Target, an acyl-CoA thioesterase from the Bacteroidota/Chlorobiota group: MGVVYNGNYLSYFEIGRNELMRHLGLAYTEVEKSGLILPVIDAYVKYIKPAYYDDVLEINARLDETLSAKIQFIYTISCNNVIIAEGYTNHVFANAETMKPVRPPKMYVELLQKHLGKL

Starting binder, a nanobody numbered sequentially along its chain: EVQLVESGGGLVQAGGSLRLSCAASGRTISDYNLGWFRQAPGKERTFVARIDSGDGTTYYADSVKGRFTISRDNAKNTVYLQMNSLKPEDTAIYYCAAMLDGGFTQILLYWGQGTQVTVSS

Backbone model:
Amino acid sequence: MGVVYNGNYLSYFEIGRNELMRHLGLAYTEVEKSGLILPVIDAYVKYIKPAYYDDVLEINARLDETLSAKIQFIYTISCNNVIIAEGYTNHVFANAETMKPVRPPKMYVELLQKHLGKL
Amino acid sequence: EVQLVESGGGLVQAGGSLRLSCAASGRTISDYNLGWFRQAPGKERTFVARIDSGDGTTYYADSVKGRFTISRDNAKNTVYLQMNSLKPEDTAIYYCAAMLDGGFTQILLYWGQGTQVTVSS
């Protein structure tokens, strides 16, 4: 049984992030319709245990709720209830045409406020 | 954003049959690999069956091959598990799951709440 290549773990993070963004109403397609993109500016992966081919992995992604120009997603990956990897990705909103960073849009700020537990 | 709700569990005598259903809402499930897992009391959750998106290839745990059949109906946004020739060892909570391919792994994204199946001697 083969061992999963370390680079795939960033793809696993992306899967979890995409599903979280969709749940929050911020799917990448909606962000792009606003003329924005959300590029990754850096990433961190801690490899705790290997994953093997045919494993079933659970990805937990959450948004760091700190209001900031930098957007951080935090991840854990587990297999059979054992954490095998963890990490984060950092992003900024950028104008899709100019590629220049912009402040988080109002729709993102409102979603953060909604999910901070202050209803 | 996908919600999975299982139904069809219950009490059945050994040798009997049950059909489990798992209805999805929120998004169409046609792009997901769908599966069933089960958890017996005091044990870990274990794989039962999976049906892949696209070509619909099926996979089964050895303990259920020939007795259980997984199927999907994308138009109804539903996955099924037909369980025949049930044994007391099949007693468990059965969970529906939706997954995406991770290349060489399955990335589990959604679980249902589970439905109890109890097989009496």

The site on the target comprises a strand (Val56 to Ile59), a helical surface (Tyr12, Ile15, Glu19, Arg22, His23) and nearby loops, notably Gly2 to Val4 and Tyr52 to Asp55. The binder's CDR3 runs alongside the strand, making backbone hydrogen bonds to target Asp54, Asp55 and Leu57. All structures and binding outcomes here are computed, not measured. Each mutant is made from, and compared with, the best design so far, called the incumbent.

## Mutant 1: T105V

Following T105V, the target is predicted to be bound better than by the incumbent. In CDR3, Thr105 hydrogen-bonds to target Tyr12 and lies against Asp55 and Leu57. Valine, similar in shape, gives up the hydrogen bond and packs against all of these, suggesting that the spot prefers nonpolar contact. The mutation is kept.

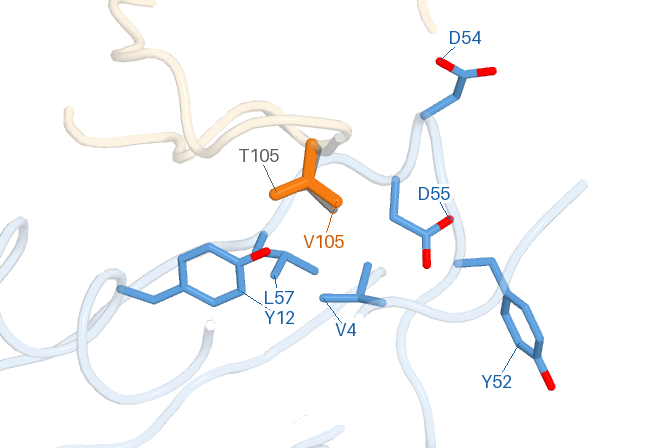
T105V near target Tyr12, Asp55 and Leu57, with the old side chain gray, the new one orange and target residues blue. Throughout, dashed lines are the polar contacts of just the one model drawn; only those that persist from model to model count as bonds in the text.

## Mutant 2: F104S

Against the target, the F104S mutant is predicted to perform on par with the incumbent. Like phenylalanine, serine at this CDR3 position touches target Tyr53 and forms a backbone hydrogen bond with Asp54, so the ring appears dispensable. Phe104 stays.

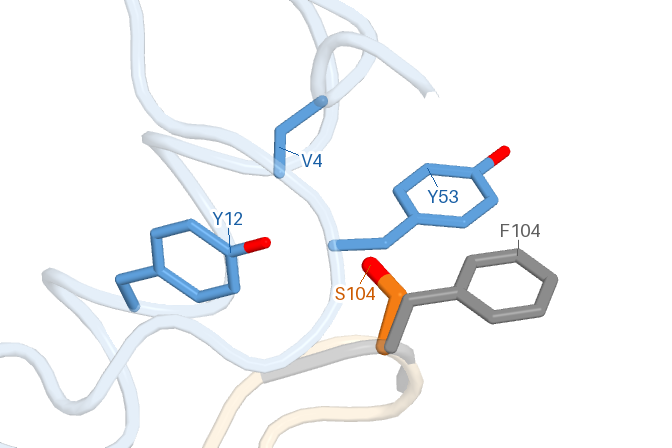
F104S near target Val4, Tyr12 and Tyr53.

## Mutant 3: L108F

The computed outcome of L108F is a strongly destabilized complex. Leu108, in CDR3, rests on target Val56 and Glu58 while its backbone pairs with Leu57. The mutant cannot be placed reliably, perhaps because a rigid ring crowds the paired strands, and it is discarded.

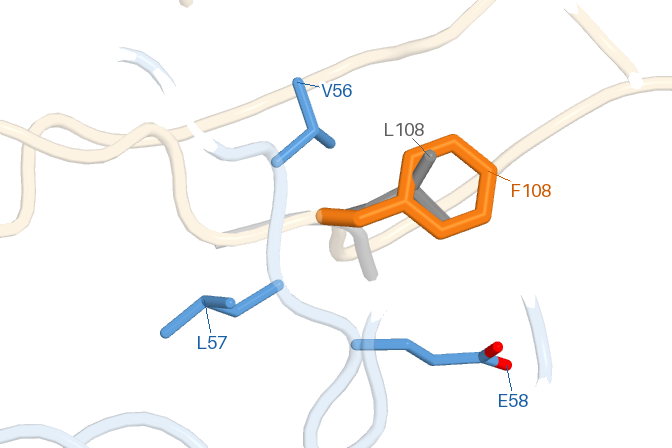
L108F near target Val56, Leu57 and Glu58.

## Mutant 4: L108A

With L108A, the target is expected to be bound better than by the incumbent. Alanine sheds the packing on target Val56 and Glu58 but retains the backbone bond to Leu57. Given the phenylalanine result, a small side chain may let the strands pair more comfortably. Ala108 joins Val105 in the incumbent.

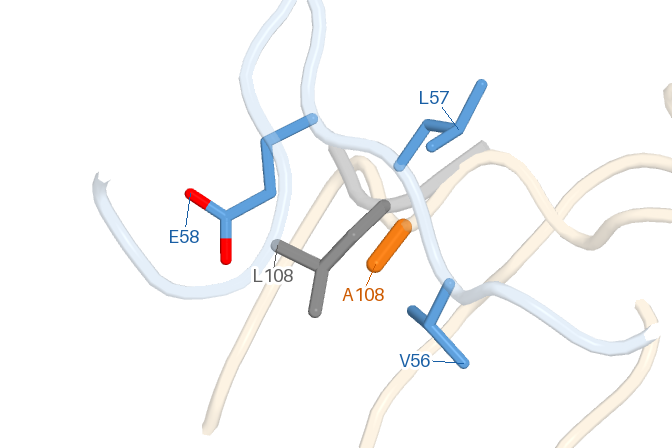
L108A beside target Val56, Leu57 and Glu58.

## Mutant 5: Q106V

The Q106V mutant performs worse than the incumbent in the prediction. Valine preserves this CDR3 residue's backbone bonds to target Asp55 and Leu57 and adds packing on Val56, so the contacts do not explain the decline. Gln106 is retained.

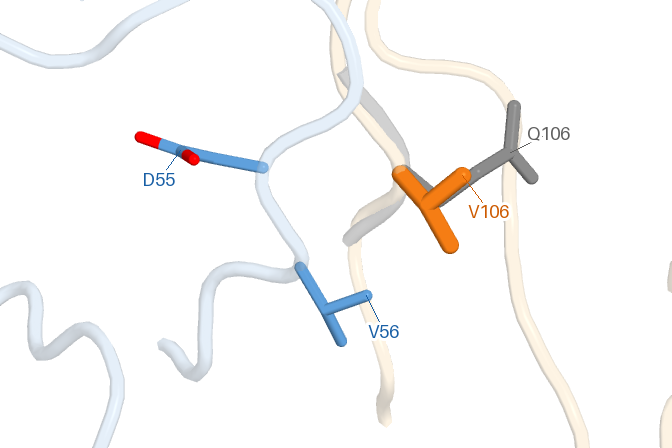
Q106V near target Asp55 and Val56.

## Mutant 6: I107R

I107R is predicted to destabilize the complex severely, and no credible binding arrangement emerges. Ile107, in CDR3, fills a hydrophobic patch formed by target Tyr12, Ile15, Leu57 and Ile59. Burying a long, charged side chain there is probably too costly. The mutation is dropped.

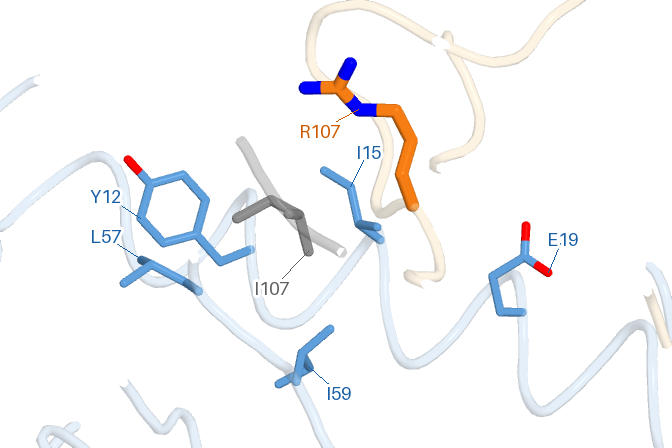
I107R, laid onto the earlier design's pose, among target Tyr12, Ile15, Glu19, Leu57 and Ile59.

## Mutant 7: G102L

Following G102L, modelled binding is weaker than the incumbent's. This CDR3 position trades a backbone hydrogen bond to target Tyr12 for packing on Tyr12 and Ile15. Binder Met99 gains contact with target Val56, while binder Arg27, Tyr32 and Leu109 lose contacts with target Arg22, Glu19 and Ile15, respectively. The interface seems to shift around the leucine, which is not kept.

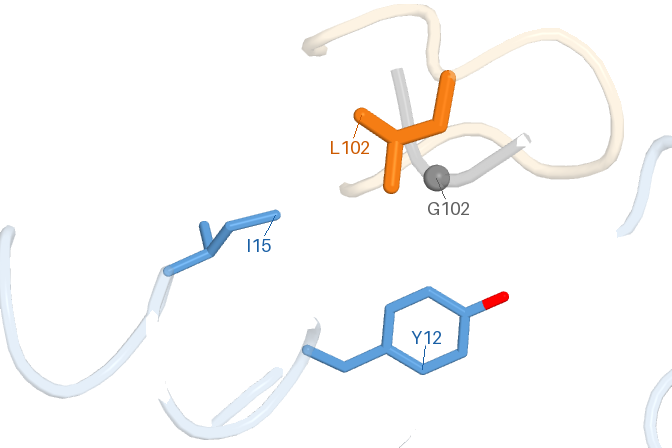
G102L near target Tyr12 and Ile15.

## Mutant 8: G102T

The G102T mutant is predicted to outperform the incumbent. Threonine also replaces the backbone bond with packing on target Tyr12. It brings the same Met99 gain and the same losses as leucine, so those losses alone cannot explain leucine's result. Here, however, binder Arg50 gains a salt bridge to target Asp54, and binder Phe104 reaches target Gly2. A compact side chain may seat the loop more favorably. Thr102 is carried forward.

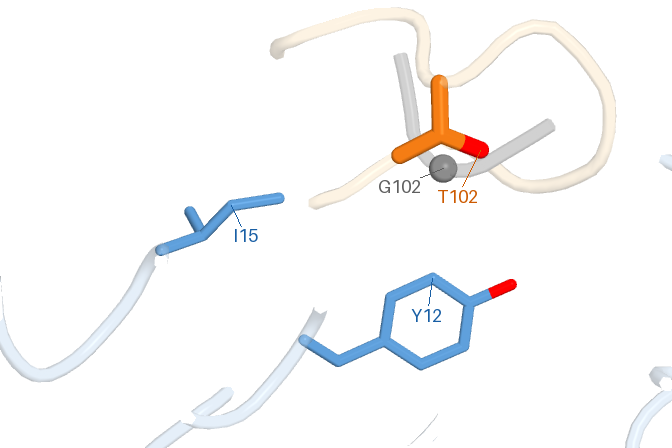
G102T beside target Tyr12 and Ile15.

## Mutant 9: R27F

R27F leaves the computed stability of the complex essentially unchanged. In CDR1, Arg27 forms a salt bridge with target Glu19 but also sits near the positive Arg22. Phenylalanine makes no lasting contact, and binder Leu100 leaves target Ile15. The lost attraction and relieved repulsion may roughly cancel. Arg27 stays.

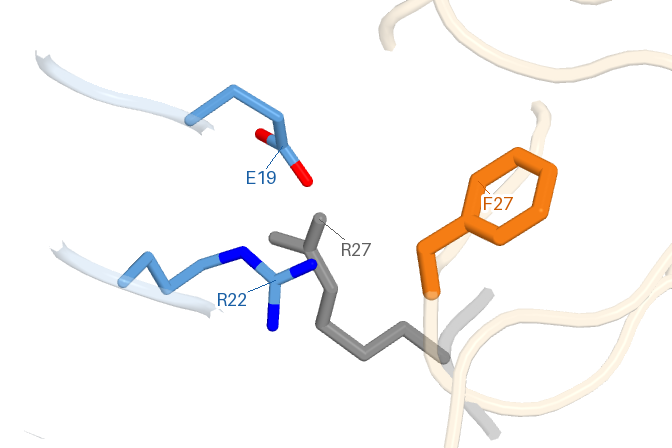
R27F with target Glu19 and Arg22.

## Mutant 10: V105L

After V105L, the target is expected to be bound less well than by the incumbent. Leucine keeps valine's contacts and extends to target Val4 and Asp54, but the binder loses its Arg50 salt bridge and Phe104's packing on target Gly2 and Val3. The extra bulk probably displaces its neighbors. Val105 remains.

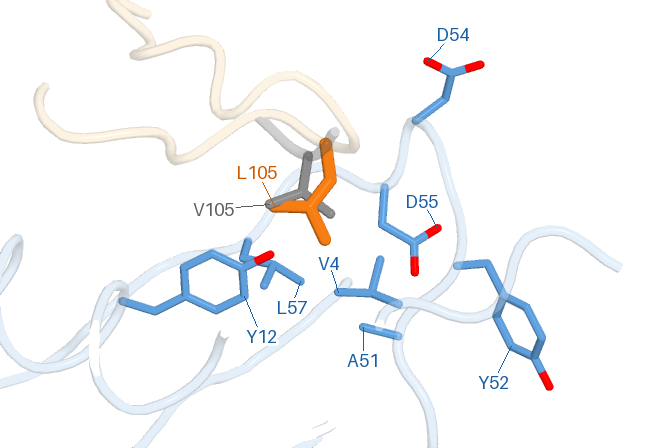
V105L among target Val4, Tyr12, Asp54, Asp55 and Leu57.

## Mutant 11: F104M

Against the target, F104M is modelled as about equal to the incumbent. Phe104 now touches target Gly2, Val3, Val4, Tyr52 and Tyr53, whereas methionine keeps only Val4 and the backbone bond to Asp54. As with serine, the backbone seems to matter more than the side chain. The incumbent stands.

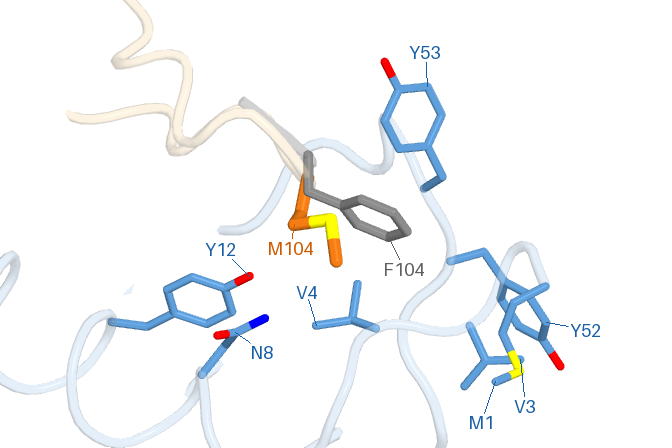
F104M near target Val3, Val4, Tyr52 and Tyr53.

## Mutant 12: G103E

The predicted outcome of G103E is a less stable complex. Gly103, in CDR3, only grazes target Tyr53, and glutamate finds no steady partner. Binder Phe104 gains target Asn8 but loses Gly2, while the Arg50 salt bridge and Leu100's contact with target Ile15 disappear. The loop may need glycine's flexibility, or the added charge may suit this acidic region poorly. Gly103 stays.

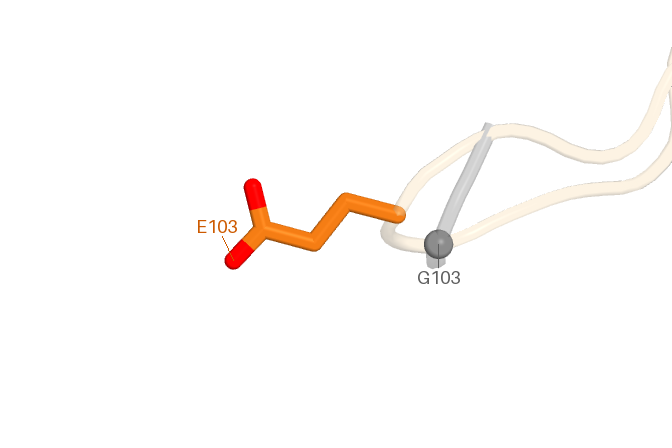
G103E, with no target residue close enough to be drawn.

## Mutant 13: I107V

Following I107V, the target is predicted to be bound about as well as by the incumbent. The shorter valine still packs on target Ile15 and Ile59, though no longer on Tyr12 or Leu57. Together with the arginine result, this suggests that nonpolar character matters more than filling the patch completely. Ile107 is retained.

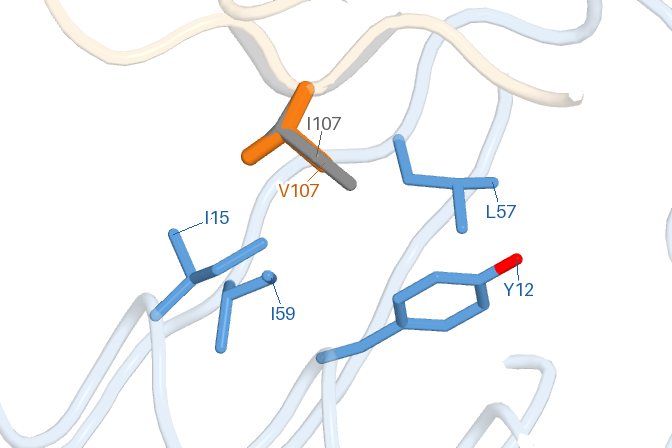
I107V among target Tyr12, Ile15, Leu57 and Ile59.

## Mutant 14: Q106T

The Q106T mutant falls short of the incumbent in computed binding. Threonine keeps the backbone pairing and contact with target Val56, but lacks the hydrogen bond that Gln106 now makes to Asp54. Binder Arg50, Met99 and Leu100 also lose their contacts. Since valine fared worse before that bond appeared, short, beta-branched side chains may fit poorly here. Gln106 remains.

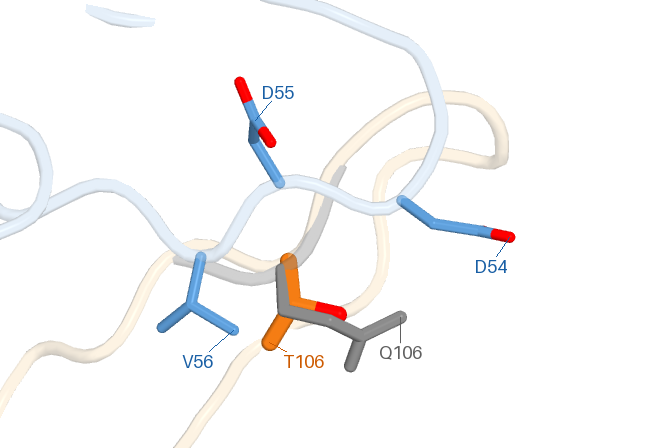
Q106T near target Asp54, Asp55 and Val56.

## Mutant 15: T102N

T102N is expected to destabilize the complex. Asparagine still lies against target Tyr12, but binder Val105 loses contact with target Asp55. Like leucine, asparagine branches farther from the backbone than threonine does, a shape that may seat the loop less well. Thr102 stays.

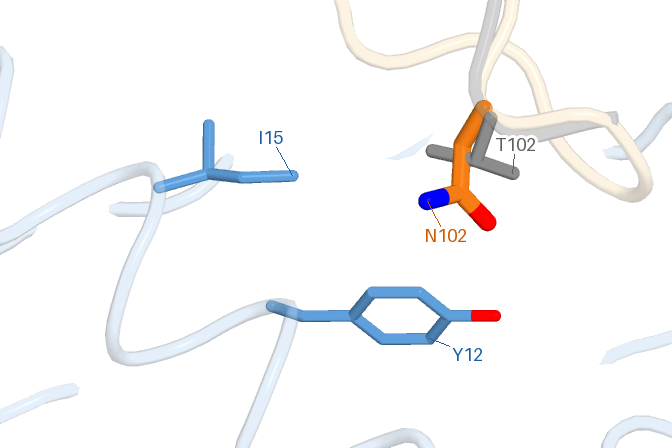
T102N near target Tyr12 and Ile15.

## Mutant 16: R50Y

With R50Y, predicted binding is weaker than the incumbent's. Arg50, in CDR2, pairs with target Asp54, which the uncharged tyrosine only brushes. Binder Arg27 also loses its salt bridge to target Glu19, and binder Phe104 leaves target Gly2 and Val3. The charge pair at Asp54 may steady the wider interface. The mutation is discarded.

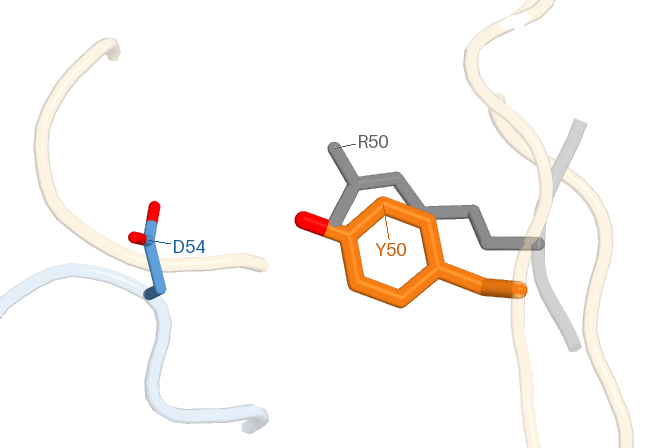
R50Y with target Asp54.

## Mutant 17: R50W

The R50W mutant is predicted to perform worse than the incumbent. Tryptophan makes no stable target contact, and the losses seen with tyrosine recur. New packing by binder Glu44 on target Asn81 and binder Leu109 on target Ile15 does not compensate. Both aromatic mutants point to the value of a positive charge here, and Arg50 is kept.

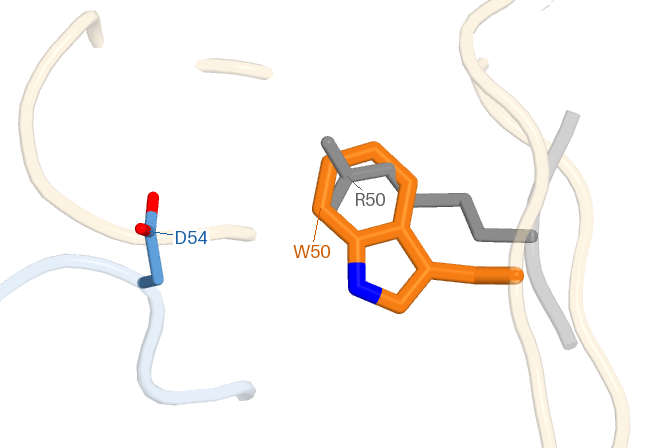
R50W with target Asp54.

## Final design and target preferences

The best design overall is T105V/L108A/G102T, which has a confidently modelled interface and is predicted to bind far better than the starting nanobody.

Final sequence: EVQLVESGGGLVQAGGSLRLSCAASGRTISDYNLGWFRQAPGKERTFVARIDSGDGTTYYADSVKGRFTISRDNAKNTVYLQMNSLKPEDTAIYYCAAMLDTGFVQIALYWGQGTQVTVSS

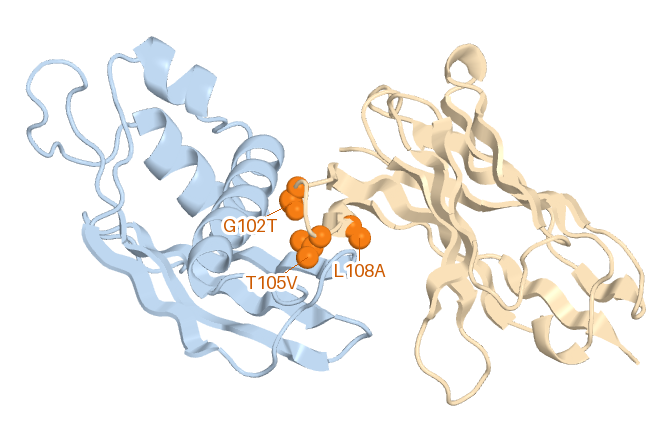
The whole final complex, with the target pale blue, the binder pale orange and the T105V/L108A/G102T side chains as orange spheres.

The predictions favor a CDR3 whose backbone, at positions 104, 106 and 108, pairs with target Asp54, Asp55 and Leu57. Along this stretch they favor valine at binder position 105, glutamine at 106, isoleucine or valine at 107 for the hydrophobic patch, and alanine at 108. They also favor threonine at 102 against target Tyr12, glycine at 103, and arginine at 50 opposite target Asp54. Binder positions 27 and 104 tolerate the replacements tried.

The models argue most strongly against arginine at binder position 107 and phenylalanine at 108. They also disfavor leucine at 102 or 105, asparagine at 102, glutamate at 103, valine or threonine at 106, and aromatic replacements for Arg50. At this site, fit appears to count for more than added contact.